A lysine on one of the target's helices meets three acidic side chains of the starting antibody at once. It belongs to a site of helices and loops on a type II toxin-antitoxin system death-on-curing family toxin from Chloroflexota.

Target: MAINYLSQFDMLQIRTKLAAELREQFDVMNLNGLQSALAAPRQVVFGQELYPLLWDKAATLLTLLIRNHPFYDGNKRIAMLGVREFLRRNGWQLVVSHEEASAFTKGIVLGRNDVDEVKAWLQAHTHALQP

Starting antibody Fv: VH: EVKLVESGGGLVKPGGSLKLSCAASGFTFSKYRMSWVRQSPEKRLEWVAEVLPNGIRKYYPDTVTGRFTISRDNAKNILYLEMSSLRSEDTAMYYCTRALPEKGDDRSFAYWGQGTLVTVSA VL: DILLTQSPASLSASVGETVTITCRASENVDDDLAWYQQKQGKSPQLLVYNADELAEGVPSRFSGSGSDTQFSLKINTLQPEDFGTYYCQHGFRRPLTFGGGTKLEIK

Predicted complex (target, then binder):
Amino acid sequence: MAINYLSQFDMLQIRTKLAAELREQFDVMNLNGLQSALAAPRQVVFGQELYPLLWDKAATLLTLLIRNHPFYDGNKRIAMLGVREFLRRNGWQLVVSHEEASAFTKGIVLGRNDVDEVKAWLQAHTHALQP
Amino acid sequence: EVKLVESGGGLVKPGGSLKLSCAASGFTFSKYRMSWVRQSPEKRLEWVAEVLPNGIRKYYPDTVTGRFTISRDNAKNILYLEMSSLRSEDTAMYYCTRALPEKGDDRSFAYWGQGTLVTVSA
Amino acid sequence: DILLTQSPASLSASVGETVTITCRASENVDDDLAWYQQKQGKSPQLLVYNADELAEGVPSRFSGSGSDTQFSLKINTLQPEDFGTYYCQHGFRRPLTFGGGTKLEIK
């Protein structure tokens, strides 16, 4: 029933862990862009959720984390890790090769994948977690 | 039209210092990461410095850390490389470079100046 | 540091031939691989970025491919102006490094 959303703290922890693994820093470039991307999945307009389905929320999150460019570097990788954690918290496992995830997120940067295509892609590459 | 013009190269003795400049035009200078890349007489390319748009974060490979300082003047659209404790192996053509647009995570060197030659010789 | 190994170190080919140059990374660099052409006496010029994206103004006879650790630059229908030295470069993490270069000589 309740959706488990990512916080700014969650995203900064994801950034920090990835940066440590790569010996990078991935500093924040646009904090407002980060906050906006994290807020968008829960946005309510006139008493109705703008993105009512989990898959709409996940697609919007991934797309905006990439296109808002919140970090100086690592935005695609951090965004993919973010949407993976978002789905996991809500009972879904994203299963995709590193190569395929990299190619798909490149398409988002280049404007080749609209939000509906991102939604379909996420649905095709996820399955329910089993207790 | 992106234009990068380096200056300040020359002949210097080992242990000496030089300051390179790169005049930039044709783009909003303060929005881009800028870098220096050098090419040795053996034609090997080496990235030697990077500065982020606001001028605060700076990065260097171990080969030059502690001897080279990159800086930028966003009001004048000038990139600098201060080089000290120069060695013969620092002899190279030094190029000023700009990244592609800051959107996306690309770290290629999209635009290059014509270079300025630094020769370190006794 | 990530080592880029180019092969061959040099090659000769005739006008009209198709050539392929390879770049192998010591670690996964995703698609963060660029190719440059340097003609005698000139600055390097970006040909390909993100492994397979042509830079603006680059002829379509050039193409890049590969991902992760293995990359190629292909030149179809070689022209006289294509001789020079070709370099790969990764941007996956600092330090950013270049391959050792491939000299392309036209017979």

Heavy and light chain residues carry the prefixes H: and L:, numbered sequentially along each chain; unprefixed residues, such as that lysine, K106, are the target's. Each variant is built on and compared with the template, the best design so far. All structures and outcomes here are computed, not measured, and real binding may differ.

## Light 53, aspartate

Q: Is the L:E53D variant predicted to bind more strongly than the template?

A: No, more weakly. In CDR-L2, the glutamate forms salt bridges with K106 and R112 and rests against L110. Aspartate, one carbon shorter, keeps only K106, so reach probably matters. L:D31 also loses both its salt bridges, and H:P53 leaves Y72.

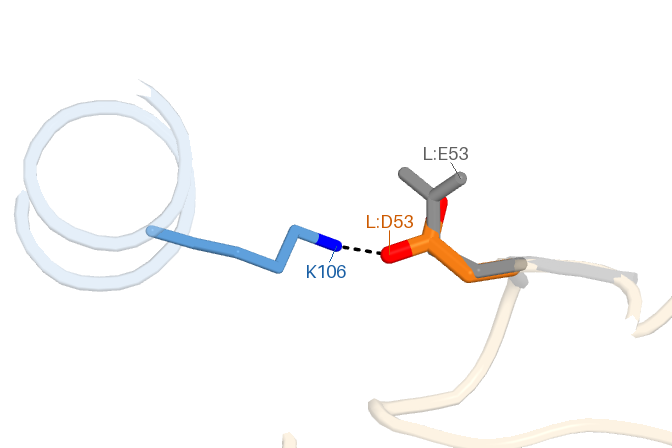
L:E53D beside K106, with the old binder overlaid on the new pose, the old side chain gray, the new orange and target residues blue. Throughout, dashed lines are the polar contacts of just the one model drawn; the discussion ignores those that don't recur across predictions.

## Light 92, tyrosine

Q: Up, down, or flat: predicted binding after L:F92Y?

A: Up. This CDR-L3 phenylalanine lies against L22 and R77, with a backbone hydrogen bond to R77. Tyrosine keeps both R77 contacts, though not L22 in this model, and H:R33 gains a hydrogen bond to the Y72 backbone. The added hydroxyl has no evident partner, so the cause is uncertain. L:F92Y enters the template.

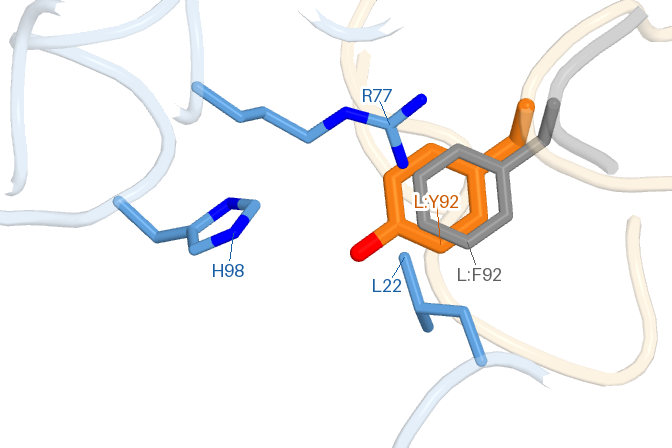
L:F92Y with L22, R77 and H98.

## Light 32, arginine

Q: Would L:D32R be expected to change how the antibody binds?

A: Yes, it should bind far more weakly. The CDR-L1 aspartate only grazes K76, yet with arginine the complex cannot be modelled with confidence. A long, positive side chain near K76 and R77 may bring repulsion or crowding, but there are no reliable contacts to confirm it.

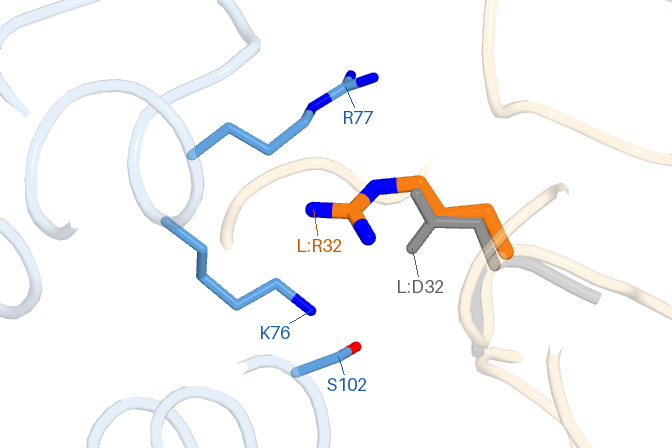
L:D32R with K76, R77 and S102.

## Light 50, glycine

Q: Which direction does modelled binding move with L:N50G?

A: Upward. The CDR-L2 asparagine presses against K106 and makes a backbone hydrogen bond to it. Glycine keeps the bond and gives up the packing. Perhaps the side chain crowds the lysine, or the loop benefits from glycine's flexibility. L:N50G is carried forward.

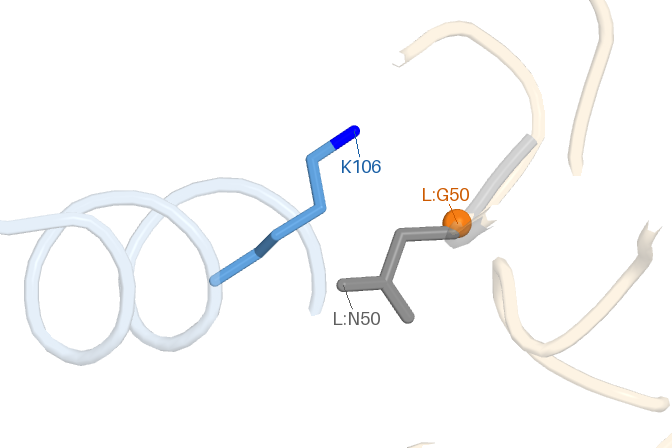
L:N50G next to K106.

## Heavy 54, lysine

Q: Is H:N54K a gain or a loss for predicted binding?

A: Seemingly neither; a wash. The CDR-H2 asparagine hydrogen-bonds to Y72, while lysine finds no lasting partner. That bond apparently adds little, and the template keeps asparagine.

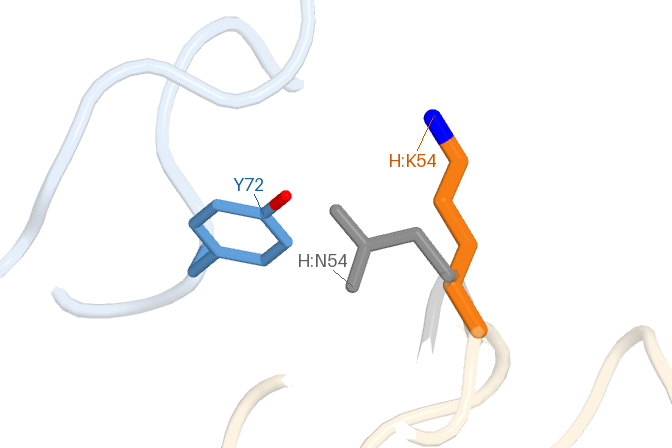
H:N54K near Y72.

## Heavy 105, arginine

Q: Is the H:D105R variant a stronger binder than the template in the model?

A: No, about equivalent. The CDR-H3 aspartate hydrogen-bonds to the backbone of G74, N75 and K76 and to the N75 side chain. Arginine abandons all this and just brushes L110. Elsewhere, H:L52 gains contact with D27 and H:Y59 with Q25 and D27, while L:E53 loses its K106 salt bridge. Gains may offset losses, or the aspartate's network may be worth little. The template stands.

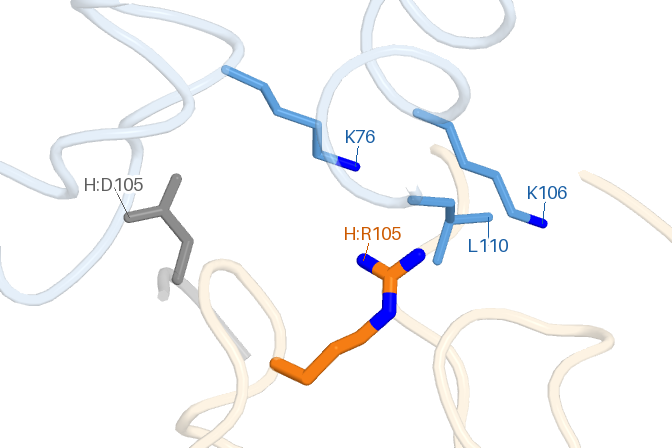
H:D105R with K76, K106 and L110, the old binder overlaid on the new pose.

## Light 94, lysine

Q: After L:R94K, is predicted binding up, down, or flat?

A: Down, sharply. The CDR-L3 arginine forms salt bridges with both E24 and D73, plus a backbone hydrogen bond to E24. Lysine still touches and pairs with E24 but loses the other two links. Arginine's broad guanidinium group can probably span two acids where a single amino group cannot. H:Y59 gains contact with Q25, but L:R93 leaves E24 and L:D31 loses K76.

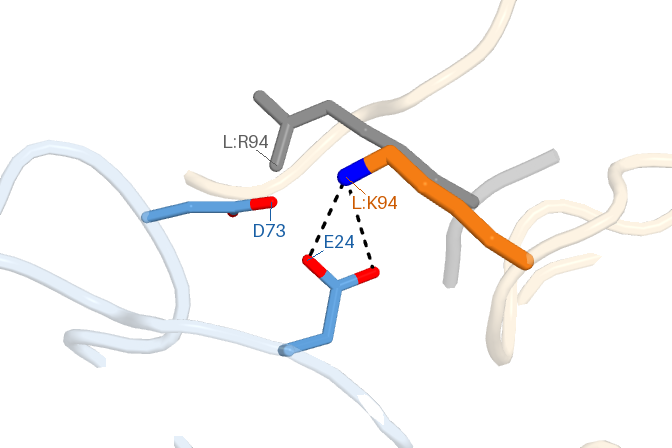
L:R94K with E24 and D73.

## Light 31, asparagine

Q: Would L:D31N leave the modelled antibody binding any differently from the template?

A: Yes, more strongly. In CDR-L1, the aspartate pairs with K76 and K106. Asparagine instead settles against S102 and hydrogen-bonds to its backbone. An amide can donate a hydrogen bond, which a carboxylate cannot, and this may outweigh two salt bridges that must compete with water. L:D31N joins the template.

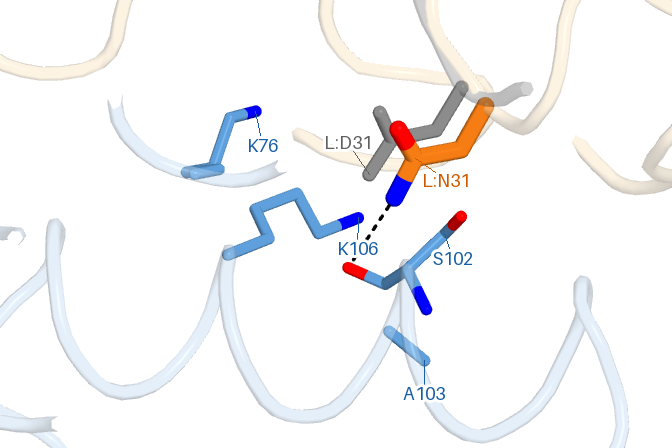
L:D31N among K76, S102, A103 and K106.

## Heavy 52, isoleucine

Q: Which way is binding expected to move with H:L52I?

A: Nowhere; it stays about flat. Leucine and isoleucine both rest against Y72 from CDR-H2. The ring seems content with either nonpolar shape, and leucine stays.

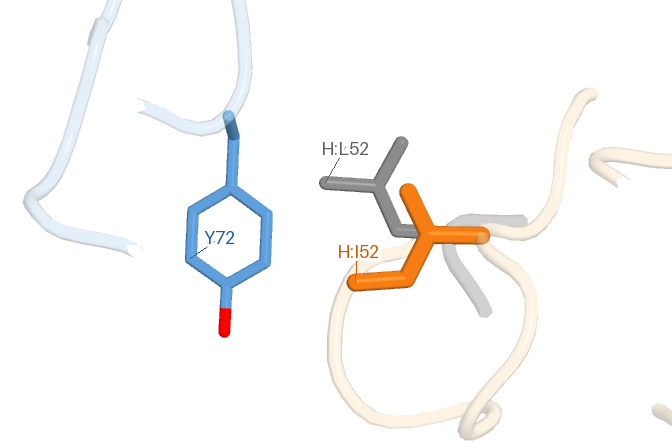
H:L52I against Y72.

## Light 92, serine

Q: Would you call L:Y92S a predicted gain or loss for binding?

A: Seemingly a loss, and a large one. In the current template, tyrosine lies against both L22 and R77. Serine keeps only the backbone hydrogen bond to R77. It offers a hydroxyl without a ring, which suggests that the ring's packing carries much of this position's value.

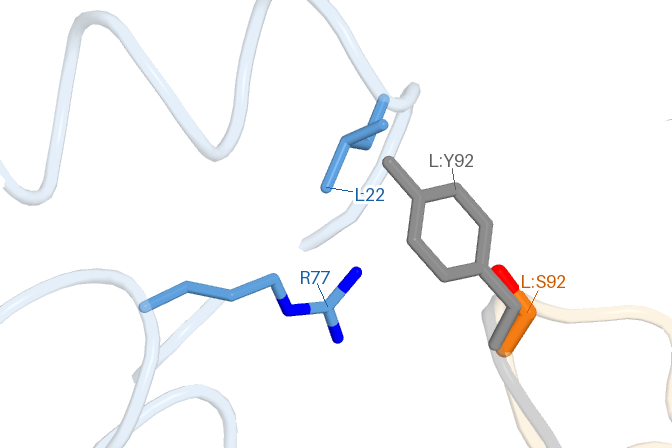
L:Y92S with L22 and R77.

## Light 50, lysine

Q: Does the model make L:G50K a stronger binder than the template?

A: No, weaker. Lysine keeps glycine's backbone hydrogen bond and adds packing against K106, but brings its positive charge close to K76. Repulsion and crowding plausibly cost more than a new salt bridge between L:D32 and K76 returns.

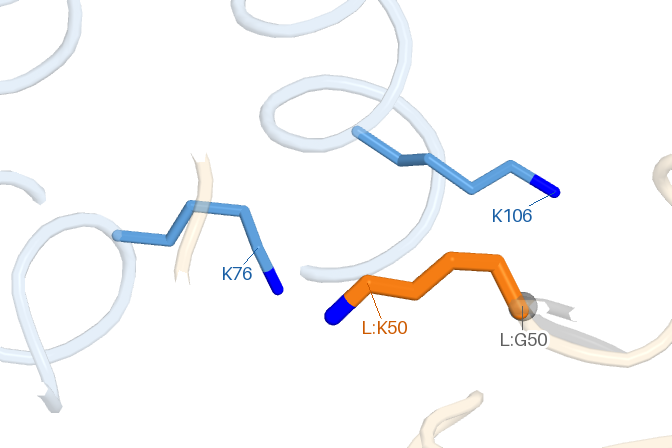
L:G50K with K76 and K106.

## Heavy 105, phenylalanine

Q: Up, down, or flat: computed binding after H:D105F?

A: Up. Here the aspartate makes its hydrogen bonds to G74, N75 and K76 while sitting close to the like-charged D73. Phenylalanine lies instead on K106, V109 and L110, although H:D106 now approaches D73. Since arginine also removes the negative charge and brings no gain, covering this nonpolar patch is the likelier explanation. H:D105F enters the template.

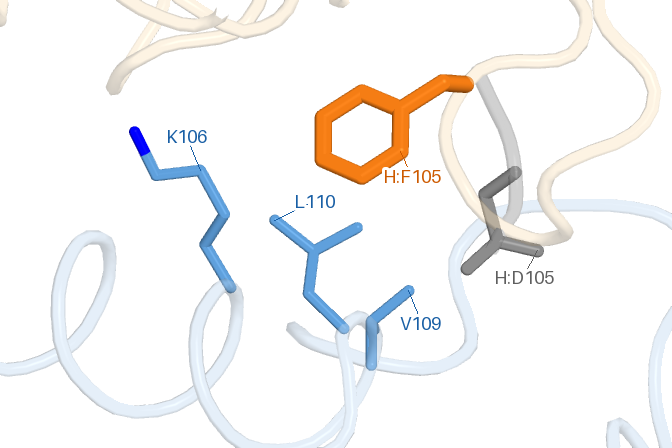
H:D105F with K106, V109 and L110, the old binder overlaid on the new pose.

## Light 92, tryptophan

Q: Would L:Y92W make any difference to predicted binding?

A: Yes, it weakens it. Tryptophan keeps tyrosine's packing and backbone hydrogen bond with R77 but loses L22, and L:D30 no longer rests on S102. The larger double ring may fit this space less well.

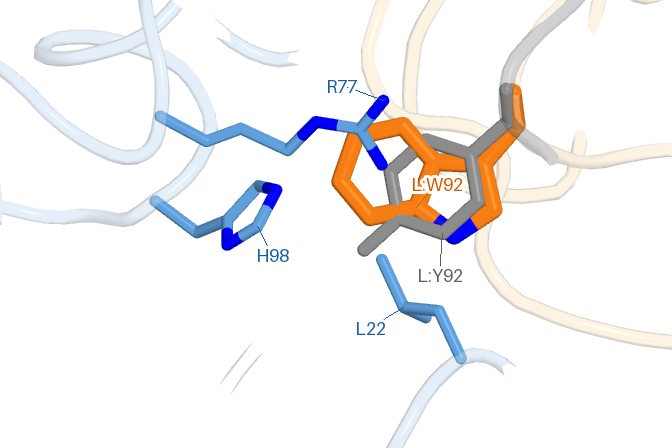
L:Y92W with L22, R77 and H98.

## Light 50, asparagine

Q: In which direction does L:G50N move modelled binding?

A: Steeply downward. Restoring the starting residue keeps the backbone hydrogen bond and brings back packing on K106, while L:N31 loses its hydrogen bond to the S102 backbone. Both side chains tried here add contact yet trail glycine, suggesting that empty space helps the neighboring residues settle.

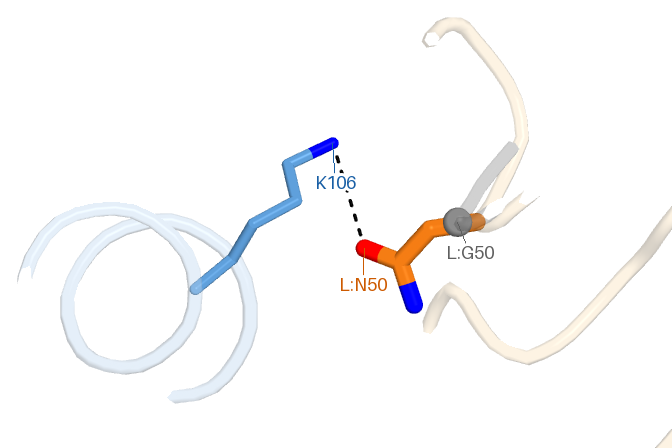
L:G50N next to K106.

## Light 49, isoleucine

Q: In the prediction, is L:Y49I a gain or a loss for binding?

A: Seemingly a loss. This framework tyrosine makes only glancing contact with L110, and isoleucine holds no contact at all. So small a difference hardly explains the result; the ring may also support the nearby loops.

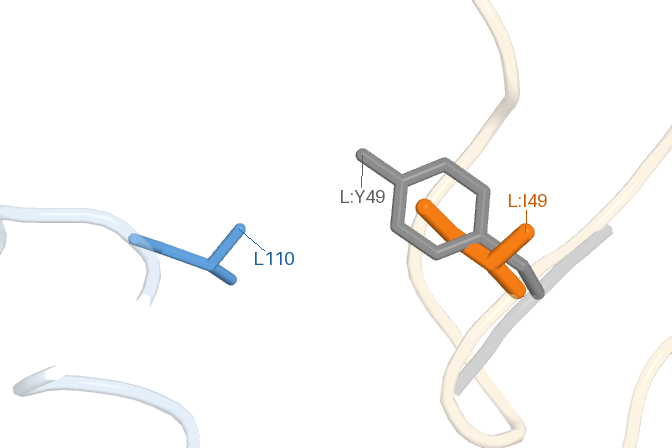
L:Y49I near L110.

## Light 53, tyrosine

Q: Is the L:E53Y variant expected to bind more strongly than the template?

A: No, much more weakly. Tyrosine preserves the glutamate's packing on K106 and L110 but cannot form its salt bridges with K106 and R112. New contacts from H:N54 to Y72 and from L:N31 to K106 do not compensate. Taken with the aspartate variant, this suggests a need for both negative charge and length.

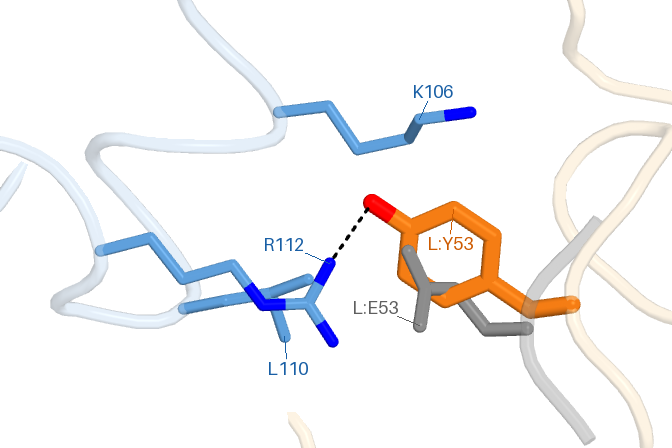
L:E53Y with K106, L110 and R112.

## Light 92, aspartate

Q: Is predicted binding up, down, or flat after L:Y92D?

A: Down. Aspartate gains a salt bridge with R77 but gives up tyrosine's backbone hydrogen bond and its packing on L22 and R77. The heavy chain's contacts shift too: H:R57 trades Y72 for Q25, H:P53 meets Y72, H:K103 leaves H69, and H:F105 loses V109. Charge pairing may explain why the loss is smaller than with serine, but it does not appear to replace the ring.

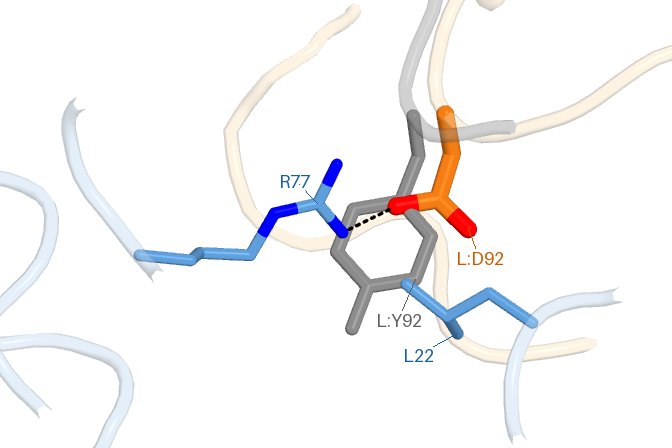
L:Y92D with L22 and R77.

## What the target wants

The best design carries L:D31N/L:N50G/L:F92Y/H:D105F. It is predicted to bind far better than the starting antibody, and its interface is modelled with confidence.

Final antibody Fv: VH: EVKLVESGGGLVKPGGSLKLSCAASGFTFSKYRMSWVRQSPEKRLEWVAEVLPNGIRKYYPDTVTGRFTISRDNAKNILYLEMSSLRSEDTAMYYCTRALPEKGFDRSFAYWGQGTLVTVSA VL: DILLTQSPASLSASVGETVTITCRASENVDNDLAWYQQKQGKSPQLLVYGADELAEGVPSRFSGSGSDTQFSLKINTLQPEDFGTYYCQHGYRRPLTFGGGTKLEIK

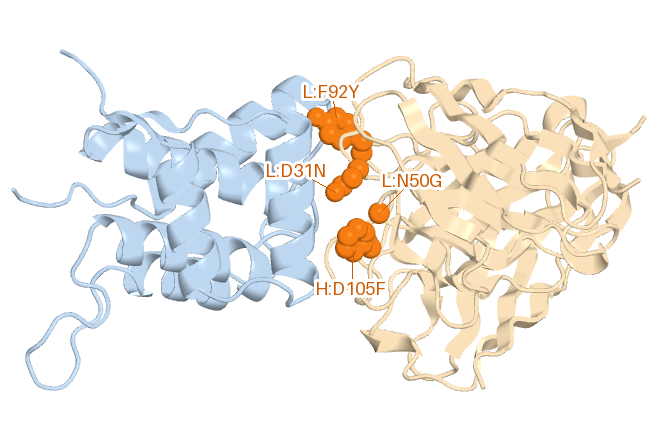
The whole final complex, with the target pale blue, the binder pale orange and the side chains that differ from the start as orange spheres.

The predictions favor two charged anchors: arginine at L:94, spanning E24 and D73, and glutamate at L:53, reaching K106 and R112. They also favor two aromatic rings: tyrosine at L:92 against L22 and R77, and phenylalanine at H:105 over K106, V109 and L110. Beside that helix, glycine is preferred at L:50 and neutral asparagine at L:31, facing S102. Tyrosine is worth keeping at L:49 despite its faint contact.

Near Y72, H:52 and H:54 tolerate the changes tried. H:R33 and H:R107 pair with D73 and H:R57 with D27 in the final model, but their importance is untested.

The predictions argue against positive side chains at L:32 and L:50, near K76, and against a small residue or tryptophan at L:92. They also warn against assuming that equal charge makes an equal anchor: lysine at L:94 and aspartate at L:53 each hold only one of the two partners.